A binder at this site has to cover the exposed hydrophobic side chains of several helices while accommodating the charged groups beside them. Burying leucine, valine and methionine is generally favorable, but burying an aspartate is costly unless something replaces its hydrogen bonds to water. The target is an antitoxin Xre/MbcA/ParS toxin-binding domain-containing protein from Microbacteriaceae, and the binder is a nanobody. All structures and binding outcomes here are computed, not measured.

The target sequence, possibly one domain of the protein: MNASLLGQDDPGNLVREGLERDTVAVREALRAVWIGPVIDRWLQSSNAFLDGARPIDVLMANDLKSVMDTVGQEVGGGYQ

The starting nanobody: QVQLVESGGGLVQPGGSLRLSCAASGFTFSGYIFNWYRQVPGQGLEWVTSIRYDGKTRYADSVKGRFTVSRDNPKSTVSLQMNSLKPEDTGVYYCMAYHYDDYPIFHWGQGTQVTVSS

The predicted pose of the binder on its target:
Amino acid sequence: MNASLLGQDDPGNLVREGLERDTVAVREALRAVWIGPVIDRWLQSSNAFLDGARPIDVLMANDLKSVMDTVGQEVGGGYQ
Amino acid sequence: QVQLVESGGGLVQPGGSLRLSCAASGFTFSGYIFNWYRQVPGQGLEWVTSIRYDGKTRYADSVKGRFTVSRDNPKSTVSLQMNSLKPEDTGVYYCMAYHYDDYPIFHWGQGTQVTVSS
Repeated sequence: MNASLLGQDDPGNLVREGLERDTVAVREALRAVWIGPVIDRWLQSSNAFLDGARPIDVLMANDLKSVMDTVGQEVGGGYQ
Repeated sequence: QVQLVESGGGLVQPGGSLRLSCAASGFTFSGYIFNWYRQVPGQGLEWVTSIRYDGKTRYADSVKGRFTVSRDNPKSTVSLQMNSLKPEDTGVYYCMAYHYDDYPIFHWGQGTQVTVSS
């Protein structure tokens, strides 16, 4: 029995924790090509590969895969 | 004070339809992004759909083509039309909203139960 099931798993905490974890994963992937401040600006900027959504908003939607696919376009396509 | 109240959940047979509503009060709708999540007790949240302040929508692959999210700014409501329901759609559905510039303030409803079973 997971102790977190005993009434501590409210939706807000789950989203917040997931967002923190997913943001770390995205930052690690982008550090191959960008410094931190550039990564931060990218996370909060409208992105055409995400149909105009900001990567941070897509992470809020618990869709790390779409964001990581977009990261692959940035890294695999070279300078953008 | 921002409040979100979900309604419209219930028991429905497979293949049926339900329409969920998220009634919002305490703010103007502009600038807000709305999400629907669902949860089976004891498991993580699953993102279902989003509707942005500009009206664009996104859907999880598992619901695409069957669910439609919409917003009615004059009535301050966001609706989720769920068609062709399957047992795997069962869960507690939560409406969540946040303002574009007001991170990390998230507003959550209390949840509404949807059960798809024969």

Residues are numbered sequentially along each chain, not by an antibody scheme. At the start, the nanobody's framework residues Y37, L45, Y94 and W108 cover the target helix around P11 and V15. CDR2 lies near target D51, V58 and D63, and CDR3 reaches target L19, R54, D57 and M60. Each design is made from the current lead, initially this sequence, and compared with it.

The first mutation is Y98->W in CDR3, where the tyrosine hydrogen-bonds to target D57 and rests against it and M60. Predicted affinity falls sharply. No reliable pose emerges, so the reason is an inference: the larger indole may not fit, or may put its donor out of the carboxylate's reach.

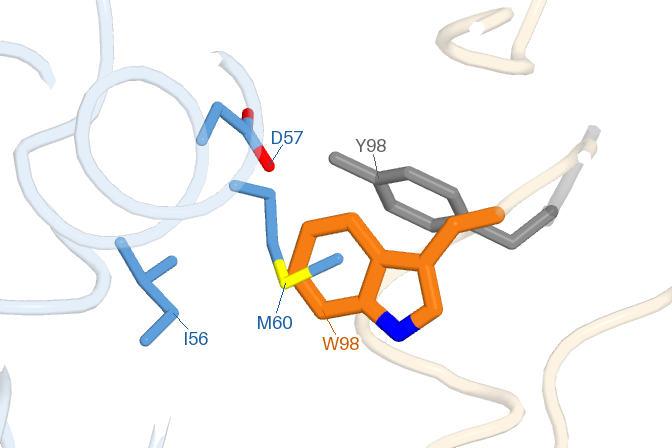
Y98->W near target I56, D57 and M60, with the old side chain gray, the new one orange and target residues blue. In every panel, a dashed line is a polar contact in that particular model; a bond that most other predictions lack is treated as absent in the text.

Y103->K replaces a CDR3 ring that lies against target L19 and M60. The design is a poorer predicted binder. The lysine finds no lasting contact, probably because its charged tip is better off in water than on hydrophobic side chains.

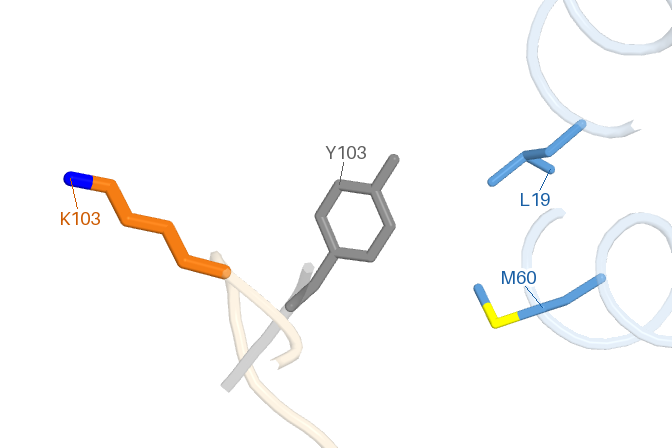
Y103->K beside target L19 and M60.

F106->S removes another CDR3 ring, this one touching target R16 and M60. Predicted affinity rises greatly, and the design becomes the current lead. The serine only grazes target M60, but binder M96 now settles against that methionine. The phenylalanine may have been crowding its neighbors, a reminder that a contact is not necessarily a contribution.

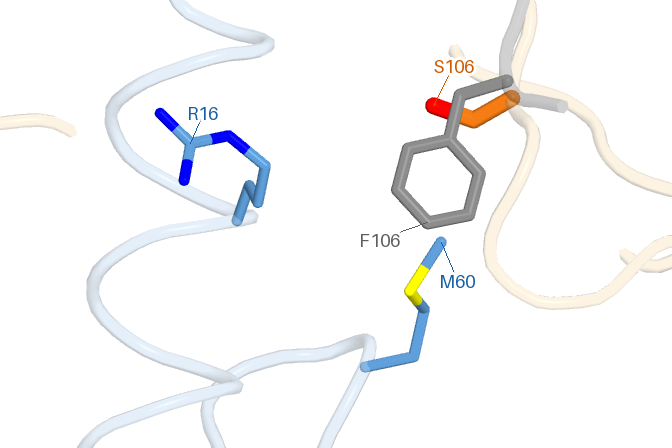
F106->S beside target R16 and M60.

The next design combines N35->K, R58->T, Y98->I and Y100->E. In the lead, N35 grazes target A61, R58 touches target V58 and forms a salt bridge with D63, Y98 engages target D57 and M60, and Y100 lies against target R54, hydrogen-bonding to it through the backbone. The combination ranks far worse and cannot be placed with confidence. Losing the Y98 hydroxyl or the R58 charge could matter, but the effects cannot be separated.

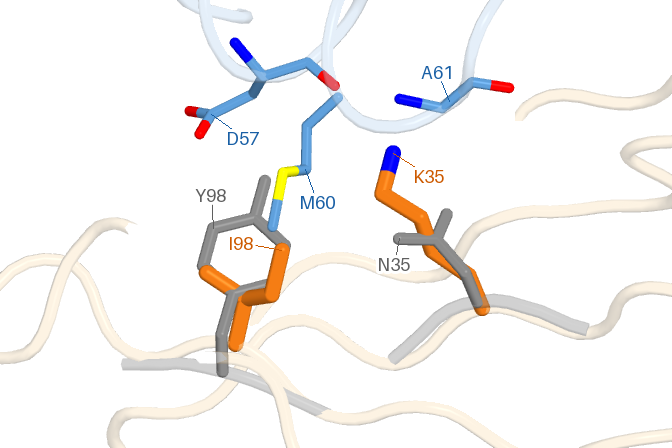
N35->K and Y98->I laid onto the earlier design's pose, with target D57, M60 and A61.

R58->Y changes only the CDR2 arginine that meets target V58 and D63. By the model, the design is much less likely to bind, and its position on the target is uncertain. A rigid, neutral ring may suit this acidic edge less well than a long, flexible cation.

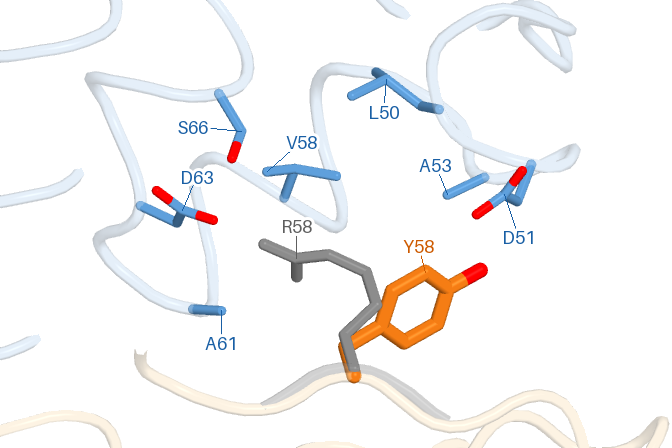
R58->Y laid onto the earlier design's pose, near target D51, V58 and D63.

P104->L replaces a CDR3 proline that rests on target M60. The mutation is predicted to be beneficial and joins S106 in the current lead. The leucine makes no consistent contact, yet neighboring Y103 now reaches target Q44, while binder R52 loses its hydrogen bond to the target D51 backbone. Releasing proline's backbone constraint plausibly lets the loop seat its tyrosine better.

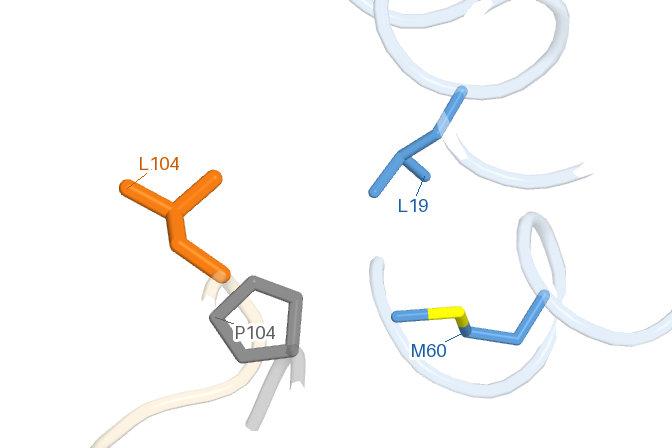
P104->L with target L19 and M60.

Y98->D puts a short acid in place of the tyrosine that engages target D57 and M60. This is a far poorer predicted binder, with no dependable pose. Aspartate would lack both the donor and the ring, and probably repels the target carboxylate.

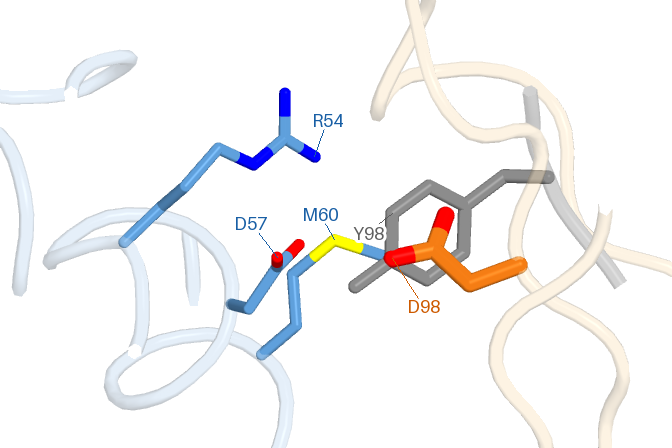
Y98->D near target R54, D57 and M60.

R52->V, K56->R, Y98->D and Y103->D come together. Binder R52 and K56 hydrogen-bond to the target backbone at G52 and D51, respectively, Y98 holds target D57, and Y103 spans target L19, Q44, I56 and M60. Predicted affinity falls steeply, and the complex is unresolved. Y98->D alone has a similar effect, so the design says little about the other mutations.

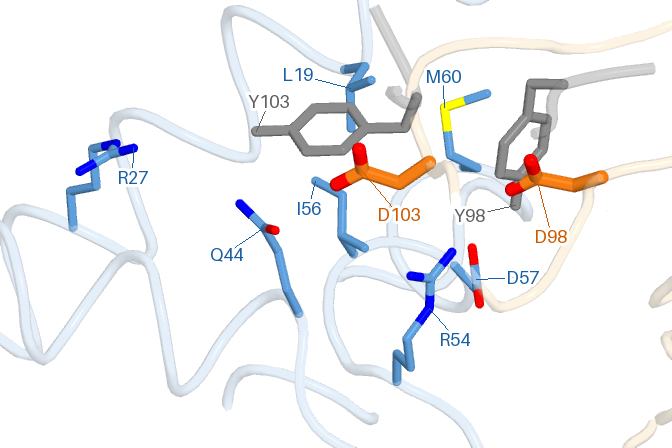
Y103->D and Y98->D near target L19, Q44, D57 and M60.

Another design carries R58->Q, Y98->F, Y100->F and Y103->L. In this lead R58 only brushes target A53 and V58, Y98 and the Y100 backbone hydrogen-bond to target D57 and R54, respectively, and Y103 covers the patch around target I56. The set is predicted to be strongly deleterious and yields no trustworthy pose. Phenylalanine at 98 keeps the ring but lacks the hydroxyl, a tempting explanation that the accompanying mutations leave unproven.

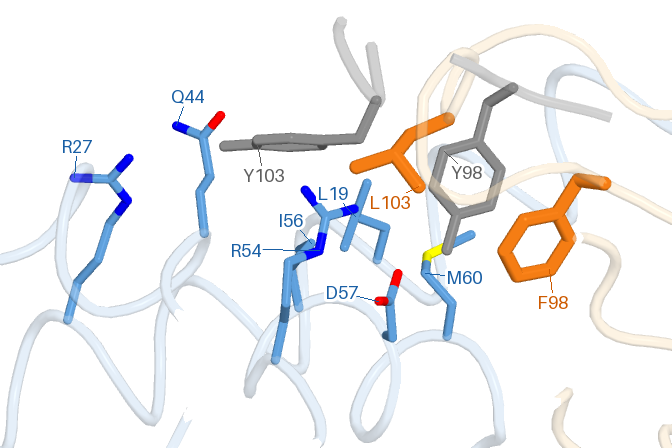
Y103->L and Y98->F near target L19, I56, D57 and M60.

Y103->Q exchanges the ring spanning target L19, Q44, I56 and M60 for an amide. The design ranks worse. Glutamine hydrogen-bonds to target Q44 and still touches I56 and M60, but no longer reaches L19. The new bond apparently does not repay the lost hydrophobic coverage.

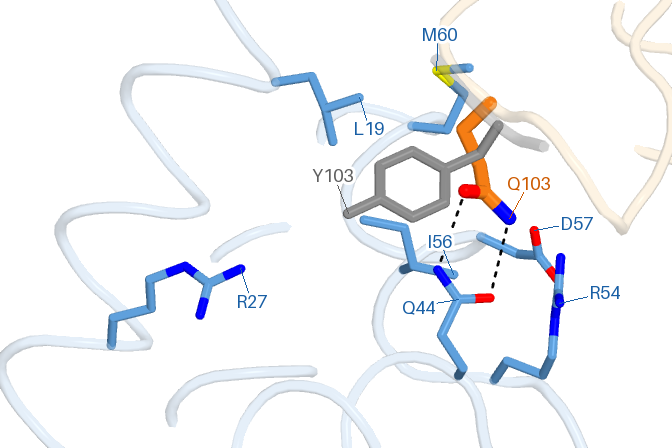
Y103->Q among target L19, Q44, I56 and M60.

I33->F, R52->E, Y100->F and Y103->I alter all three CDRs. Beforehand, I33 skims target R54 and D57, R52 bonds to the target G52 backbone, Y100 makes its backbone bond to target R54, and Y103 covers its patch. Predicted affinity falls a long way. F33 now presses on target D57, F100 keeps the backbone bond and leans on target R54, and binder K56 lies against target D51. However, E52 merely brushes target A53, and I103 retains only target I56. The reduced coverage, or a new acid near target D51, may outweigh the gains.

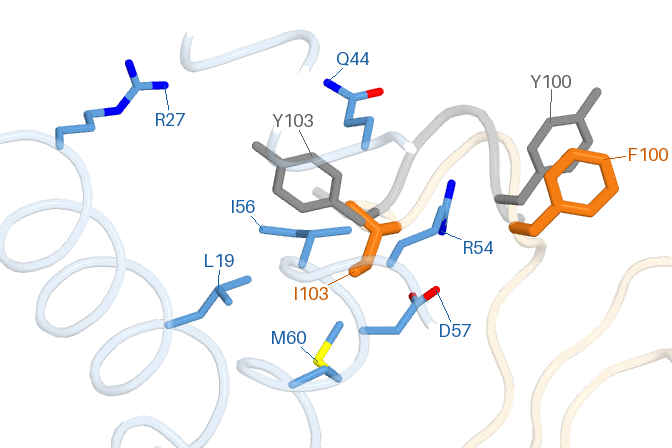
Y103->I and Y100->F near target L19, R54, I56 and M60.

Y98->G removes the side chain that meets target D57 and M60. The design is far less likely to bind, by the model, and has no well-defined pose. Glycine adds neither bulk nor charge, which suggests that the tyrosine's own interactions matter, although a looser loop could contribute.

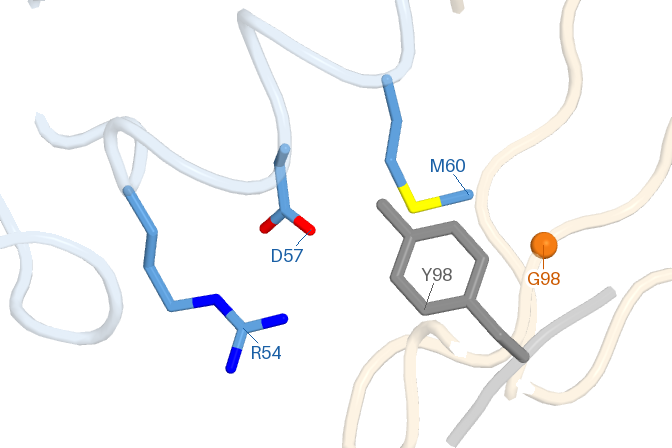
Y98->G near target R54, D57 and M60.

Y103->L substitutes an aliphatic side chain for the ring on target L19, Q44, I56 and M60. The mutation is predicted to be deleterious. Leucine keeps only target I56 and M60, though binder R52 regains its bond to the target D51 backbone. Hydrophobicity without the tyrosine's reach seems insufficient.

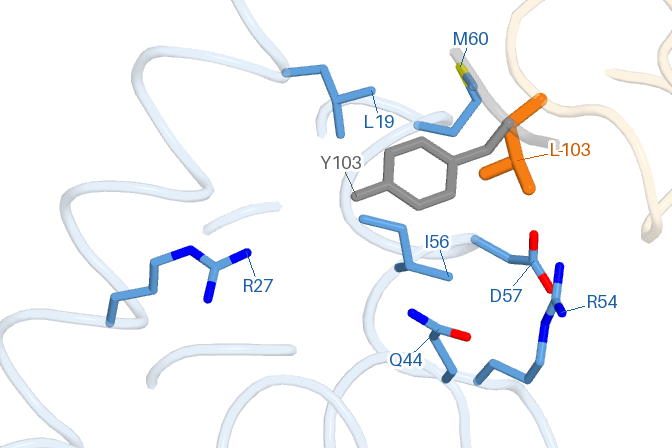
Y103->L among target L19, Q44, I56 and M60.

F29->L, R52->N, Y100->H and I105->S are made together. Binder F29 and I105 have no persistent target contact, R52 bonds to the target G52 backbone, and Y100 uses its own backbone to bond to target R54. This is a better predicted binder, and all four mutations pass into the current lead. H100 keeps the backbone bond, which needs no particular side chain, while L29, N52 and S105 do not stably engage the target. The contacts do not explain the gain, and no single mutation can be credited.

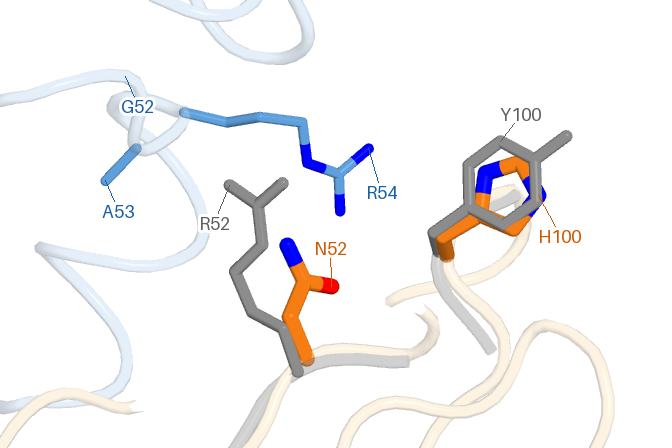
Y100->H and R52->N with target G52, A53 and R54.

The next set is I33->Q, K56->R, Y98->E and Y103->F. In the lead, I33 skims target R54 and D57, K56 bonds to the target D51 backbone, Y98 bonds to target D57, and both tyrosines touch target M60. The design ranks far worse, without a credible pose. Glutamate facing target D57 is a likely culprit, by analogy with Y98->D.

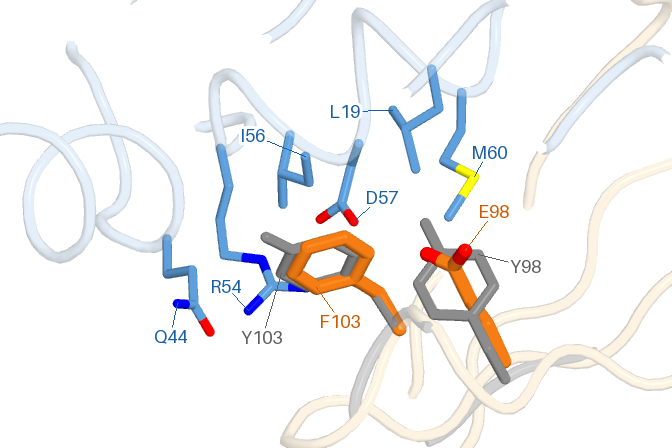
Y103->F and Y98->E laid onto the earlier design's pose, near target L19, Q44, D57 and M60.

I33->R, K56->R, H100->T and Y103->D replace the light contact with target R54 and D57, the hydrogen bonds to target D51 and R54, and the ring over target I56. Predicted affinity falls markedly. R33 forms a salt bridge with target D57 but sits close to the like-charged R54, R56 only grazes target G52, and T100 and D103 disengage. Elsewhere, binder R58 trades a bond to the target D57 backbone for a salt bridge with D63, and binder M96 and Y98 gain contact with target M60 and D57, respectively. The new ion pairs apparently cannot offset the losses, of which the ring is a plausible major one.

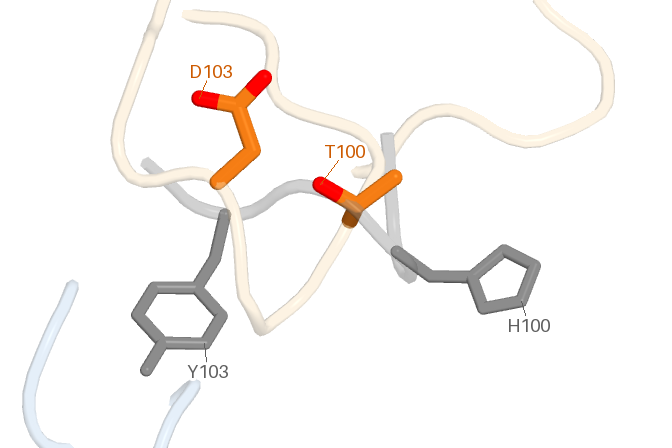
Y103->D and H100->T, with the old binder laid onto the new pose and no target residue close enough to draw.

R58->H, Y98->L, H100->Q and Y103->F change the residues bonding to the target's D57 backbone, D57 side chain and R54, along with the ring covering target L19 and I56. The result is a much poorer predicted binder whose placement is uncertain. Leucine at 98 cannot hydrogen-bond to the carboxylate, but any of the mutations may contribute.

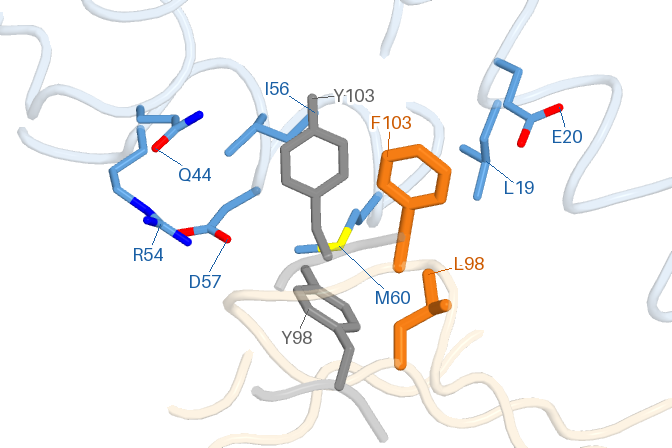
Y103->F and Y98->L near target L19, I56, D57 and M60.

Y103->G removes the side chain lying across target L19, Q44, I56 and M60. It is predicted to be severely deleterious. Glycine scarcely reaches target M60, and the nanobody moves: binder K56 and R58 lose their bonds to the target backbone, and R58 pairs with target D63 instead. The tyrosine thus appears to help position the whole interface.

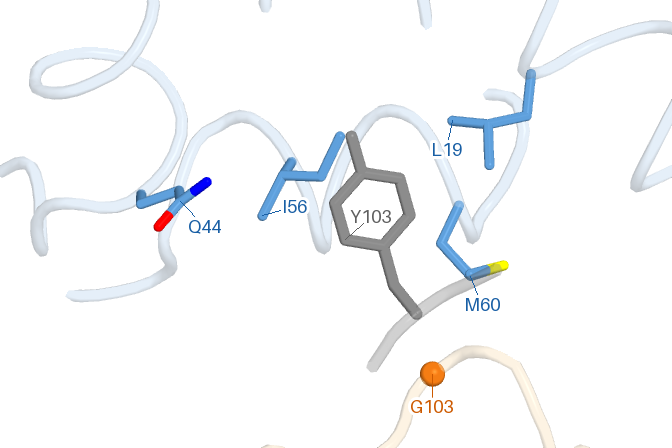
Y103->G with target L19, Q44, I56 and M60.

Y103->M offers a flexible hydrophobic chain to the same target patch of L19, Q44, I56 and M60. Predicted affinity falls. Methionine holds only target I56 and M60, and the binding geometry changes. Binder I33, W47 and R58 gain contact with target D57, D63 and V58, respectively, while K56 and R58 lose their bonds to the target backbone. A narrow chain probably cannot stand in for a broad ring.

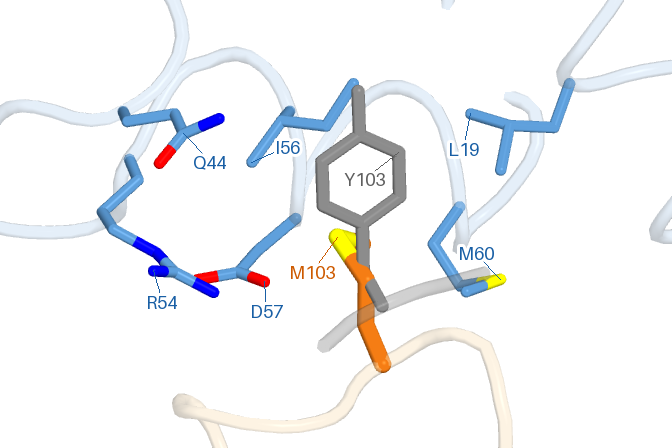
Y103->M among target L19, Q44, I56 and M60.

The best design overall carries F29->L, R52->N, Y100->H, P104->L, I105->S and F106->S. It is a far better predicted binder than the start, and its interface is modelled with confidence.

Its sequence: QVQLVESGGGLVQPGGSLRLSCAASGFTLSGYIFNWYRQVPGQGLEWVTSINYDGKTRYADSVKGRFTVSRDNPKSTVSLQMNSLKPEDTGVYYCMAYHHDDYLSSHWGQGTQVTVSS

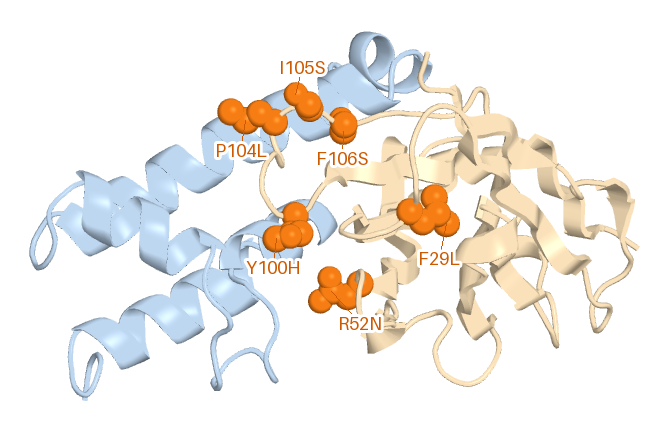
The whole final complex, with the target pale blue, the binder pale orange and side chains that differ from the start as orange spheres.

The predictions favor a binder that brings two CDR3 tyrosines to target M60. Y98 also hydrogen-bonds to target D57, and every design that replaces it ranks far worse. Y103 extends across target L19, Q44 and I56, a span that lysine, glutamine, leucine, methionine and glycine all fail to match. Phenylalanine appears at either position only alongside other mutations, so the value of each hydroxyl remains open.

Around this core, binder K56 and R58 donate hydrogen bonds to the target backbone at D51 and D57. Arginine is favored over tyrosine at 58, although the best design does without its salt bridge to target D63. Binder position 100 reaches target R54 through its backbone and accommodates histidine. The hydrophobic framework residues Y37, L45, W47, Y94 and W108 cover target P11, G12, V15 and A61, with Y37 also bonding to the target M60 backbone, but none is tested by mutation.

Within CDR3, the predictions prefer serine to phenylalanine at 106 and leucine to proline at 104, perhaps because these let neighboring residues settle. They disfavor an acid facing target D57, a larger ring or a missing side chain at 98, and a charged or less expansive side chain at 103, even when new hydrogen bonds or salt bridges come in exchange.